The target was a histidine kinase from Bacteroidota, possibly a single domain of the protein.

Target sequence: MGLFDFLRKKKEIAQITDNDRQQFTDDMSANANLLVKQFKDDAKLDFTIESLREVDLIIKDSIGFYKKADPETKRKMIIKIGAYVFEVARKKFGGQYYWYNRLDQPILVTGQPEFEMSFLAYEKVRGCFENGKPNEISPVFEDYAVGIANKSTLMIV

Starting minibinder sequence: EPLRIDQLPISDGDAQKVLAFLLERYKEYSKNGELTKELRRELAEEVFRELKKYVTGVSDEDLRDVARRNVWNAERFPQ

This is the structural model for those sequences.
Amino acid sequence: MGLFDFLRKKKEIAQITDNDRQQFTDDMSANANLLVKQFKDDAKLDFTIESLREVDLIIKDSIGFYKKADPETKRKMIIKIGAYVFEVARKKFGGQYYWYNRLDQPILVTGQPEFEMSFLAYEKVRGCFENGKPNEISPVFEDYAVGIANKSTLMIV
Amino acid sequence: EPLRIDQLPISDGDAQKVLAFLLERYKEYSKNGELTKELRRELAEEVFRELKKYVTGVSDEDLRDVARRNVWNAERFPQ
């Protein structure tokens, strides 16, 4: 039994219909595009892998604000940035969004049905803010890309 | 490296009060759309004055930089 077969058996990853799957993707795209719109004068957020350097700078310039913000503002910051990172991944490698019940957040799973590669973009963004370490998105994304090239079934945390 | 609000000699509670003040004032300043450059400067000055209520031992220049950075963040994140 593989990792994701185990997670599905334990109901950690929700089953969804094709219609709900499209709506999920549309919602993630909308959140990512909010980031693009709100930073249009500050950063070139063109959904390329290279644009993740701009994400690192956005995080760097926002650490202080995040650390002292209320929980809802923190949540909105994580969602917008995390959705953008996920959409860079989805546009480059494909995949489908799933709800990860253990952490109450979305994940992108790439490689089905042959393999199931995933990462926790929301947790990575949260960690960057909380630890004051802004340059960690690009390295996680590189690890994700390597896992895809190796056809690995893994959840990068 | 520019000074951040979390690096000021200010309690967590007081820093949170300053940010709550900023977000509330931002709603009023932005009621007619995106801030003009003039309104952004005025809001940053209000935030600077609010910071001065809680922070001693930091130059006015540094506090104004902190204020401007947090106004920049407030414009981009809370919706």

All structures and binding effects described here were predicted computationally, and none is an experimental observation.

## Variant 1: L22A

The binder mutation L22A made predicted binding stronger than that of the starting design, the initial reference. L22, in helix 1, had only grazed target F65, and alanine made no persistent contact. Binder L23 now packed against F65, while binder N70 ceased to do so. The smaller side chain may have let helix 1 settle more favorably against the aromatic ring. This variant became the reference.

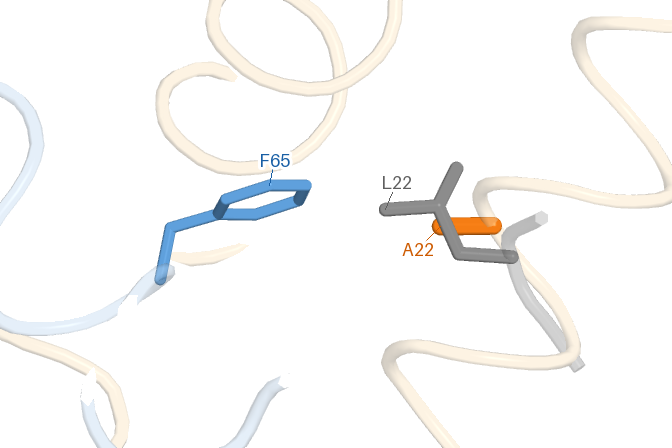
The L22A site beside target F65, with the old side chain in gray, the new one in orange and the target residue in blue. Only one of the repeated predictions is pictured each time, with dashes for its possible hydrogen bonds; a bond that most other predictions lack is treated as absent in the text.

## Variant 2: D65S

Relative to the reference, the computed outcome for D65S was a gain in binding. Neither aspartate nor serine at this position in binder helix 3 maintained contact with the target, so the contacts did not explain the improvement. D65S was carried forward with L22A as the new reference.

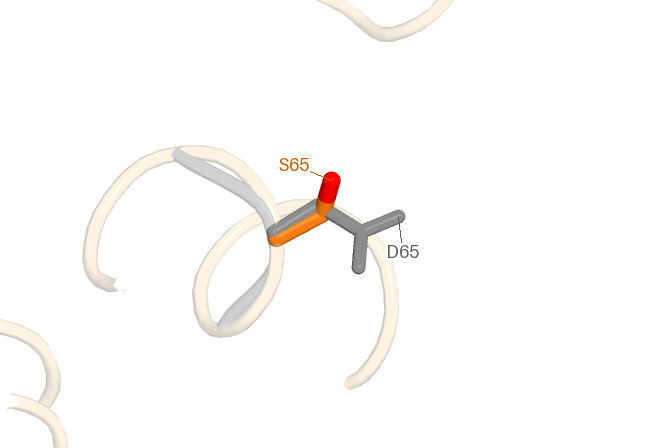
The D65S site, with no target residue near enough to be shown.

## Variant 3: N73F

N73F was predicted to be a far weaker binder than the reference and was discarded. In binder helix 3, N73 had hydrogen-bonded to target S62 and packed against S62 and F65. Phenylalanine retained F65 and reached target T73 and M77, but lost S62. Binder W72 gained contact with F65, whereas binder R4 left target I63 and G64. The added nonpolar contact apparently could not compensate for the missing hydrogen bond and the rearrangement.

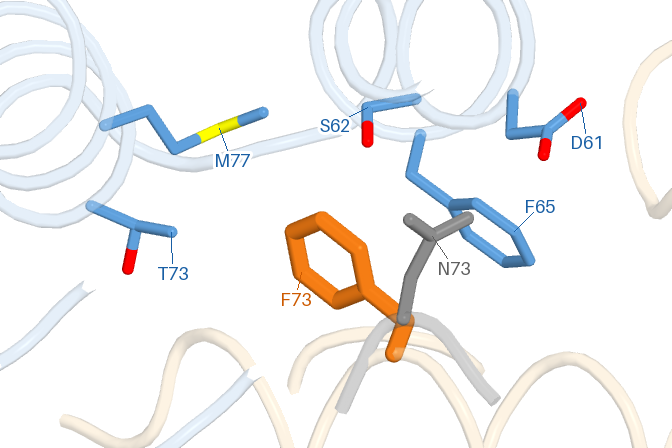
The N73F site with target D61, S62, F65, T73 and M77.

## Variant 4: R49E

In the model, R49E seemed to bind about as strongly as the reference. This position in binder helix 2 had no lasting target contact with either side chain, which probably explains why a charge reversal was tolerated. The mutation was not retained.

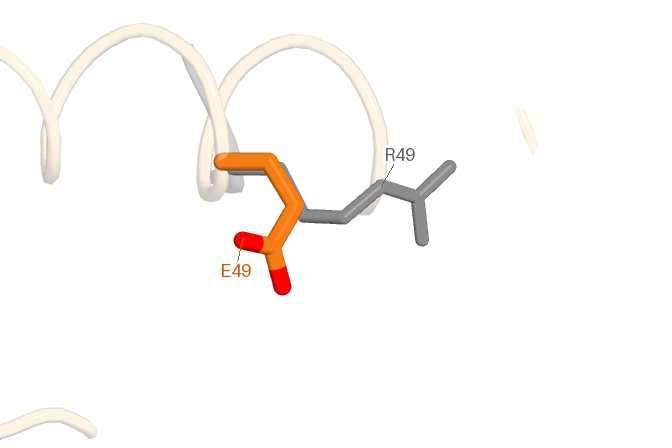
The R49E site, with no target residue within drawing range.

## Variant 5: A15F

Modeling suggested that A15F greatly loosened binding compared with the reference. A15, in binder helix 1, had packed against target K68, but with phenylalanine no reliable complex was obtained. A methyl group can lie close against the aliphatic stem of a lysine, where a phenyl ring may have had no room. Alanine was kept.

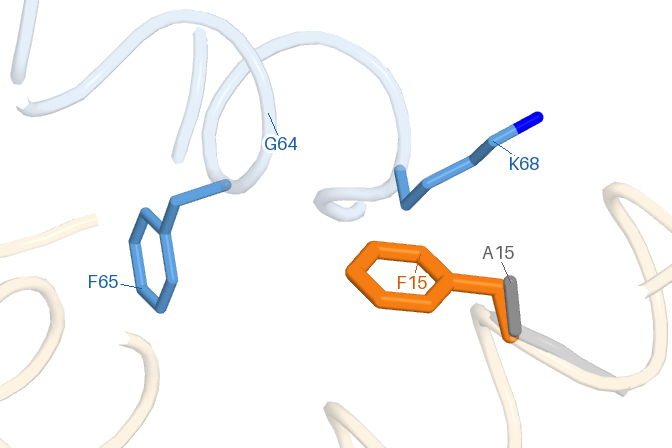
A15F superimposed on the reference pose, with target G64, F65 and K68.

## Variant 6: A74Q

With A74Q, predicted binding dropped below that of the reference. Alanine in binder helix 3 had only brushed target F65. Glutamine packed against that ring, but binder L19 and L23 lost their contacts with it, and binder Q16 exchanged its packing on target K68 for a hydrogen bond to that residue's backbone. The polar side chain seemingly displaced leucines better suited to an aromatic surface, and it was not adopted.

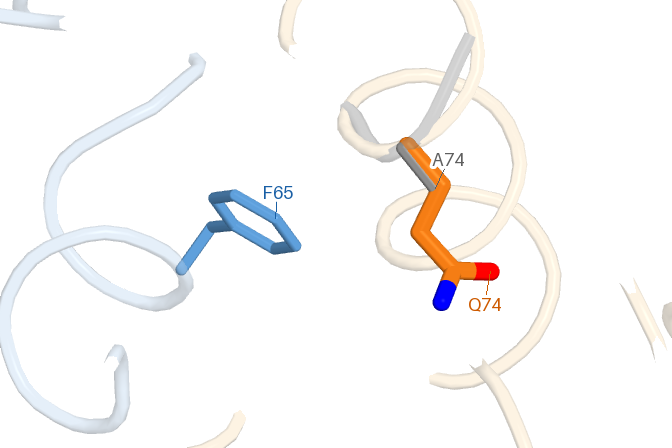
The A74Q site beside target F65.

## Variant 7: L39Q

L39Q made predicted binding essentially no different from that of the reference. Neither leucine nor glutamine at this site in binder helix 2 engaged the target consistently, so the added polarity presumably had little bearing on the interface. The reference was unchanged.

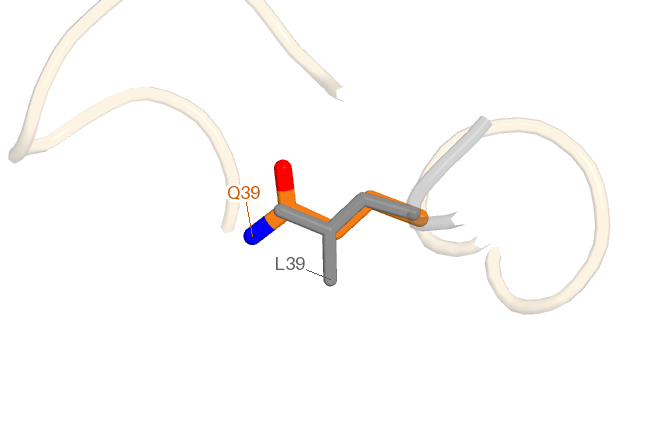
The L39Q site, with no target residue close enough to appear.

## Variant 8: R76S

Against the reference, the computed outcome for R76S was a large loss of binding. R76, in binder helix 3, had packed against target F39 and D42 and formed a salt bridge with D42. The serine variant could not be placed confidently on the target and was dropped. Serine probably lacked both the reach to cover the ring and the charge to pair with the carboxylate.

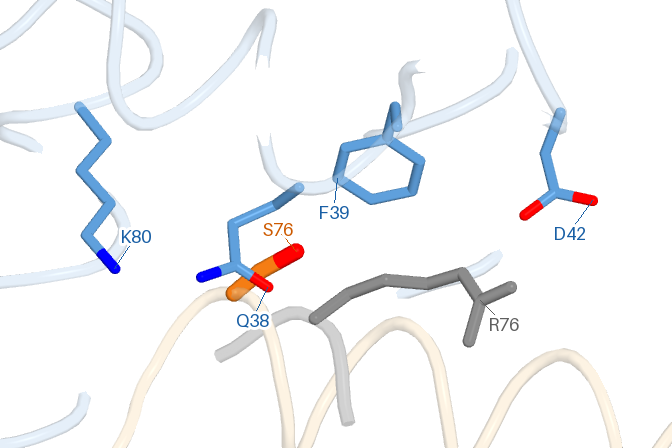
The R76S site with target Q38, F39, D42 and K80.

## Variant 9: R4K

R4K was modeled as a much weaker binder than the reference and was set aside. R4, in the binder's N-terminal loop, had packed on target I63 and G64 despite the nearby positive charge of target K67. With lysine, the binding pose became uncertain. Since charge was conserved, the broad, flat guanidinium group may have been what suited this helical surface.

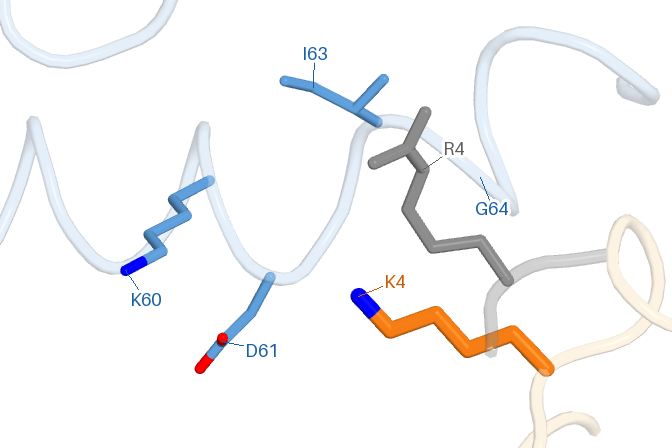
The R4K site with target K60, D61, I63 and G64.

## Variant 10: P78F

P78F appeared in the prediction to bind far less strongly than the reference. Proline in the binder's C-terminal loop had lain at the fringe of target Q38 and K80, whereas the phenylalanine variant formed a backbone hydrogen bond with target K76. Binder R76 gained a backbone hydrogen bond with target Q38, and binder F77 shifted from target L35 toward S62 and F65. Binder R4 also lost target I63, and binder R69 lost target D61. Proline's rigidity may have held the loop in register, and it was kept.

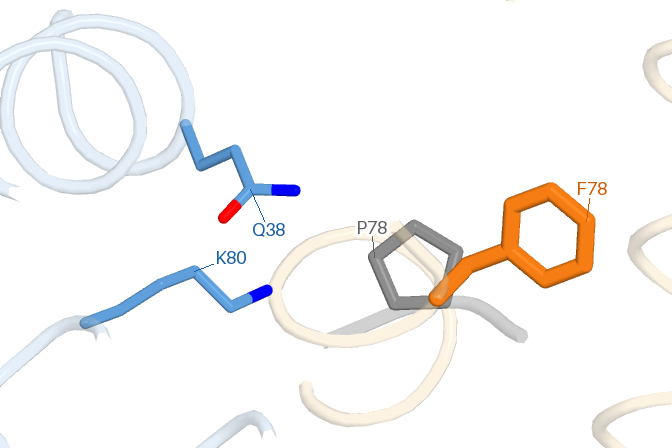
The P78F site with target Q38 and K80.

## Variant 11: A15H

The calculation suggested that A15H loosened binding markedly relative to the reference. Replacing the binder alanine that rested on target K68 again left no dependable pose. Polar histidine thus fared like nonpolar phenylalanine, pointing to bulk as the likely difficulty. The mutation was not carried forward.

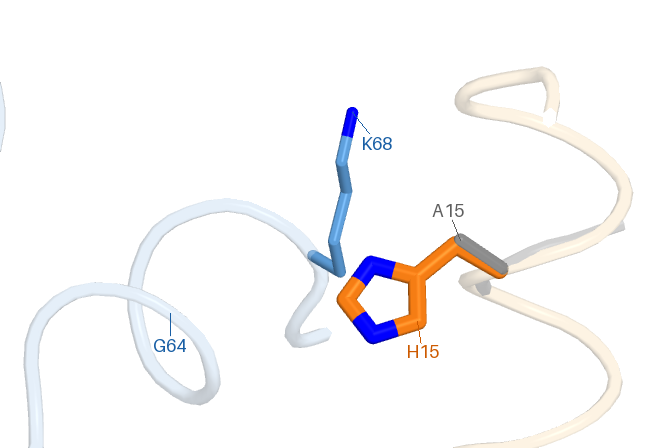
A15H overlaid on the reference pose, with target G64 and K68.

## Variant 12: W72N

Given W72N, predicted binding fell far below that of the reference. W72, in binder helix 3, had packed against target F39, D42 and D61 while hydrogen-bonding to D42. The asparagine variant yielded no trustworthy complex and was discarded. Although asparagine can donate a hydrogen bond, it was probably too small to span the surface covered by the indole.

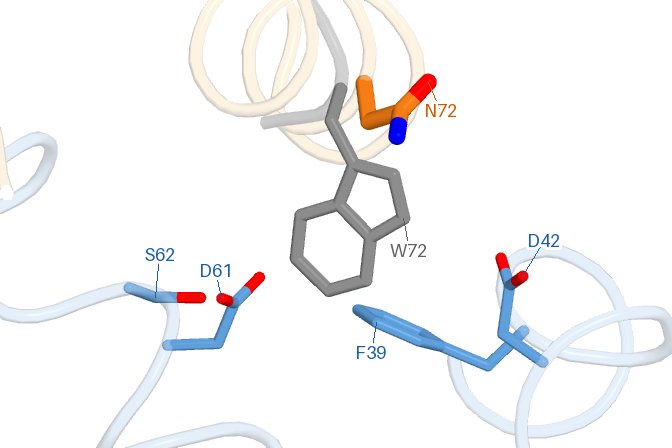
The W72N site with target F39, D42, D61 and S62.

## Variant 13: R76F

R76F made computed binding much weaker than that of the reference. The binder arginine's contacts with target F39 and D42 gave way to an unresolved pose. An aromatic ring might in principle pack against F39, but it cannot form a salt bridge with D42, so size alone seemed insufficient. Arginine remained in place.

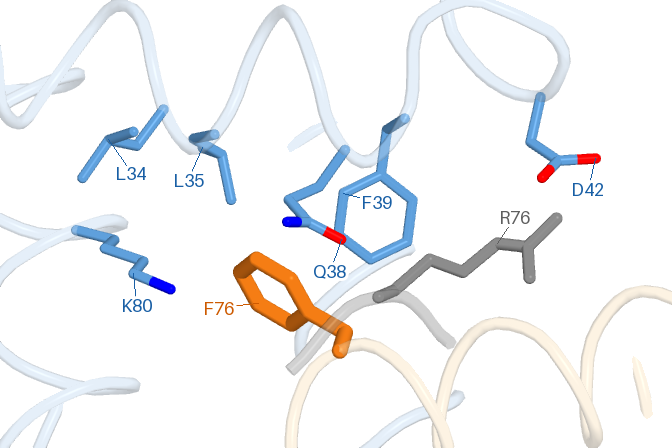
The R76F site with target L35, Q38, F39, D42 and K80.

## Variant 14: D6F

The predicted outcome for D6F was a substantial loss of binding relative to the reference. D6, in the binder's N-terminal loop, had packed against target K67 and formed a salt bridge with it. With phenylalanine, the model found no convincing placement, plausibly because the lysine had lost its counter-charge close to binder R4. The variant was not kept.

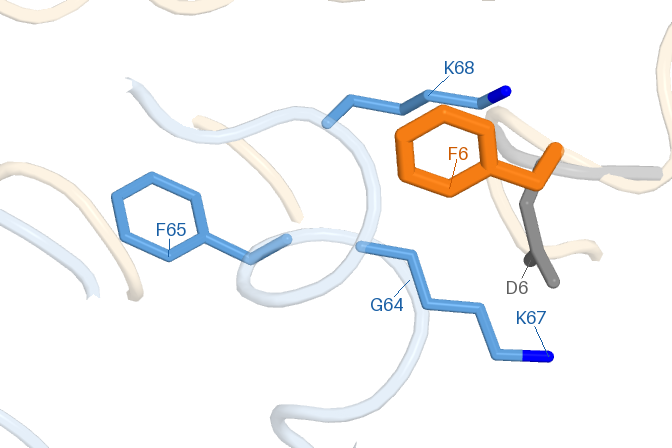
D6F placed on the reference pose, with target G64, F65, K67 and K68.

## Variant 15: R76D

R76D was computed to be a far weaker binder than the reference and was likewise dropped. A short acidic side chain replaced the binder arginine that had covered target F39 and paired with D42, and no reliable pose emerged. Repulsion from D42 may have contributed, but the similar results with serine and phenylalanine implicated loss of the long, positive side chain itself.

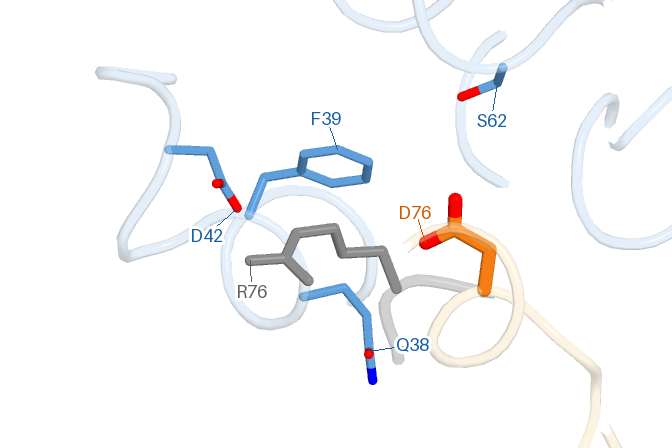
R76D set onto the reference pose, with target Q38, F39, D42 and S62.

## Variant 16: Q79Y

Q79Y seemed, in the model, to bind less strongly than the reference. The binder's terminal glutamine had only skimmed target K76, and tyrosine made similarly marginal contact with target K76 and K80. Elsewhere, binder Q16 stopped packing on target K68. These small differences offered no clear explanation for the loss. Glutamine was retained.

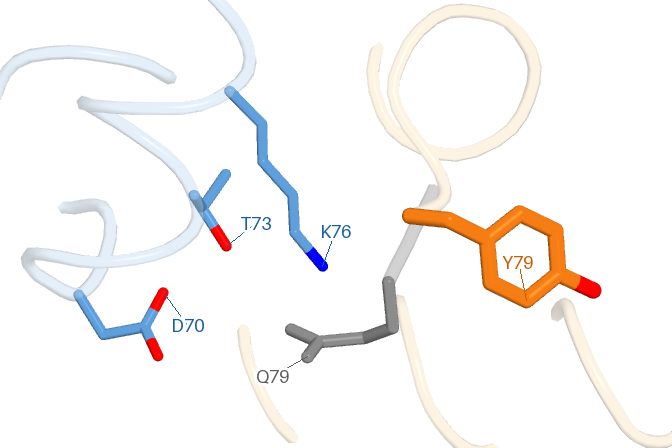
The Q79Y site with target D70, T73 and K76.

## Variant 17: W72F

The modeled complex suggested that W72F loosened binding considerably compared with the reference. At this binder position, phenylalanine still packed on target D42 but lost the hydrogen bond to it, along with the contacts to target F39 and D61. Together with W72N, this implied that neither a smaller ring nor a small hydrogen-bond donor could replace an indole, which supplies both breadth and a donor. Tryptophan was kept.

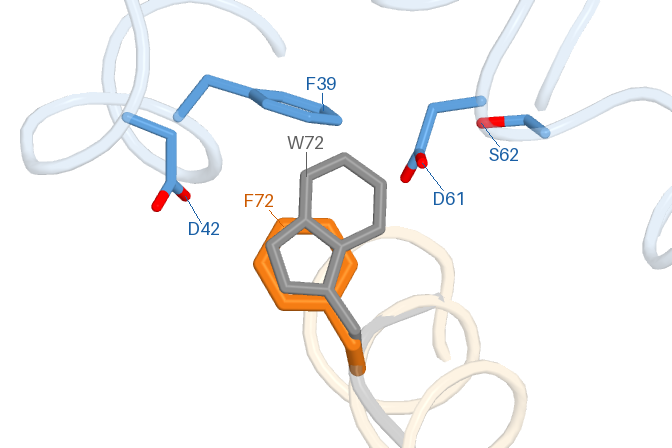
The W72F site with target F39, D42, D61 and S62.

## Variant 18: D6S

With D6S, predicted binding dropped sharply from the reference level. Serine could not reproduce the binder aspartate's salt bridge to target K67, and the pose was again poorly defined. Because a small polar residue fared like a large nonpolar one, the missing negative charge was the likeliest shared cause. The reference stood.

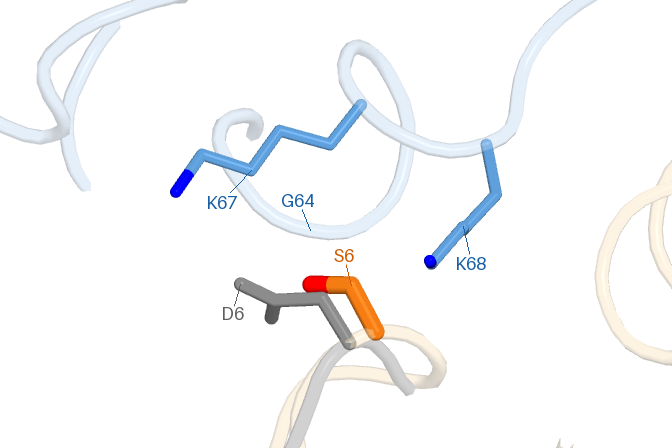
D6S superimposed on the reference pose, with target G64, K67 and K68.

## Variant 19: N73A

N73A made predicted binding far weaker than that of the reference and was not adopted. Alanine still packed on target F65 but lost both the packing and the hydrogen bond with target S62. Binder R4, R69 and F77 also lost contact with target I63, D61 and L35, respectively. Since both alanine and phenylalanine gave up S62, that polar interaction probably helped position the wider interface.

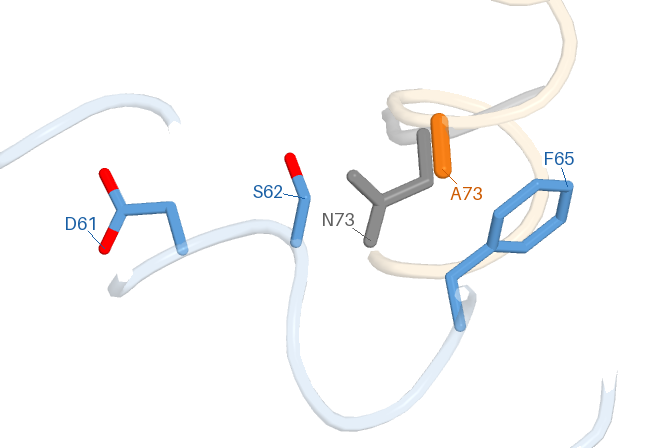
The N73A site with target D61, S62 and F65.

## The final design and the target's preferences

The best design combined L22A and D65S. Its interface was modeled with confidence, and it was predicted to bind far better than the starting design.

Final sequence: EPLRIDQLPISDGDAQKVLAFALERYKEYSKNGELTKELRRELAEEVFRELKKYVTGVSDEDLRSVARRNVWNAERFPQ

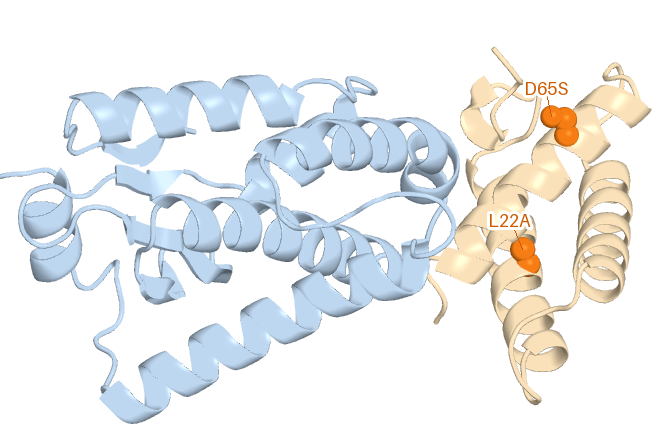
The whole final complex, with the target in pale blue, the binder in pale orange and the side chains that differ from the start as orange spheres.

The predictions favored an interface carried by binder helix 3 and the N-terminal loop. In the helix, they favored a broad aromatic hydrogen-bond donor at W72 and a long, positive side chain at R76, both engaging target F39 and D42, with a compact polar residue at N73 for target S62. In the loop, they favored arginine at position 4 against target I63 and G64, and a negative charge at D6 opposite target K67. Binder L19 and L23 on target F65, and binder F77 on target L35, F39, M77 and I81, supplied hydrophobic packing, although these positions were not varied.

Alanine was preferred at binder positions 15, 22 and 74, near target K68 and F65, as were serine at 65 and proline at 78. Binder positions 39 and 49 tolerated the substitutions tried. The predictions argued against crowding the closely packed sites, removing the partners of target D42, S62 or K67, and adding aromatic residues at the binder's C-terminus. Even conservative exchanges such as R4K and W72F were strongly disfavored.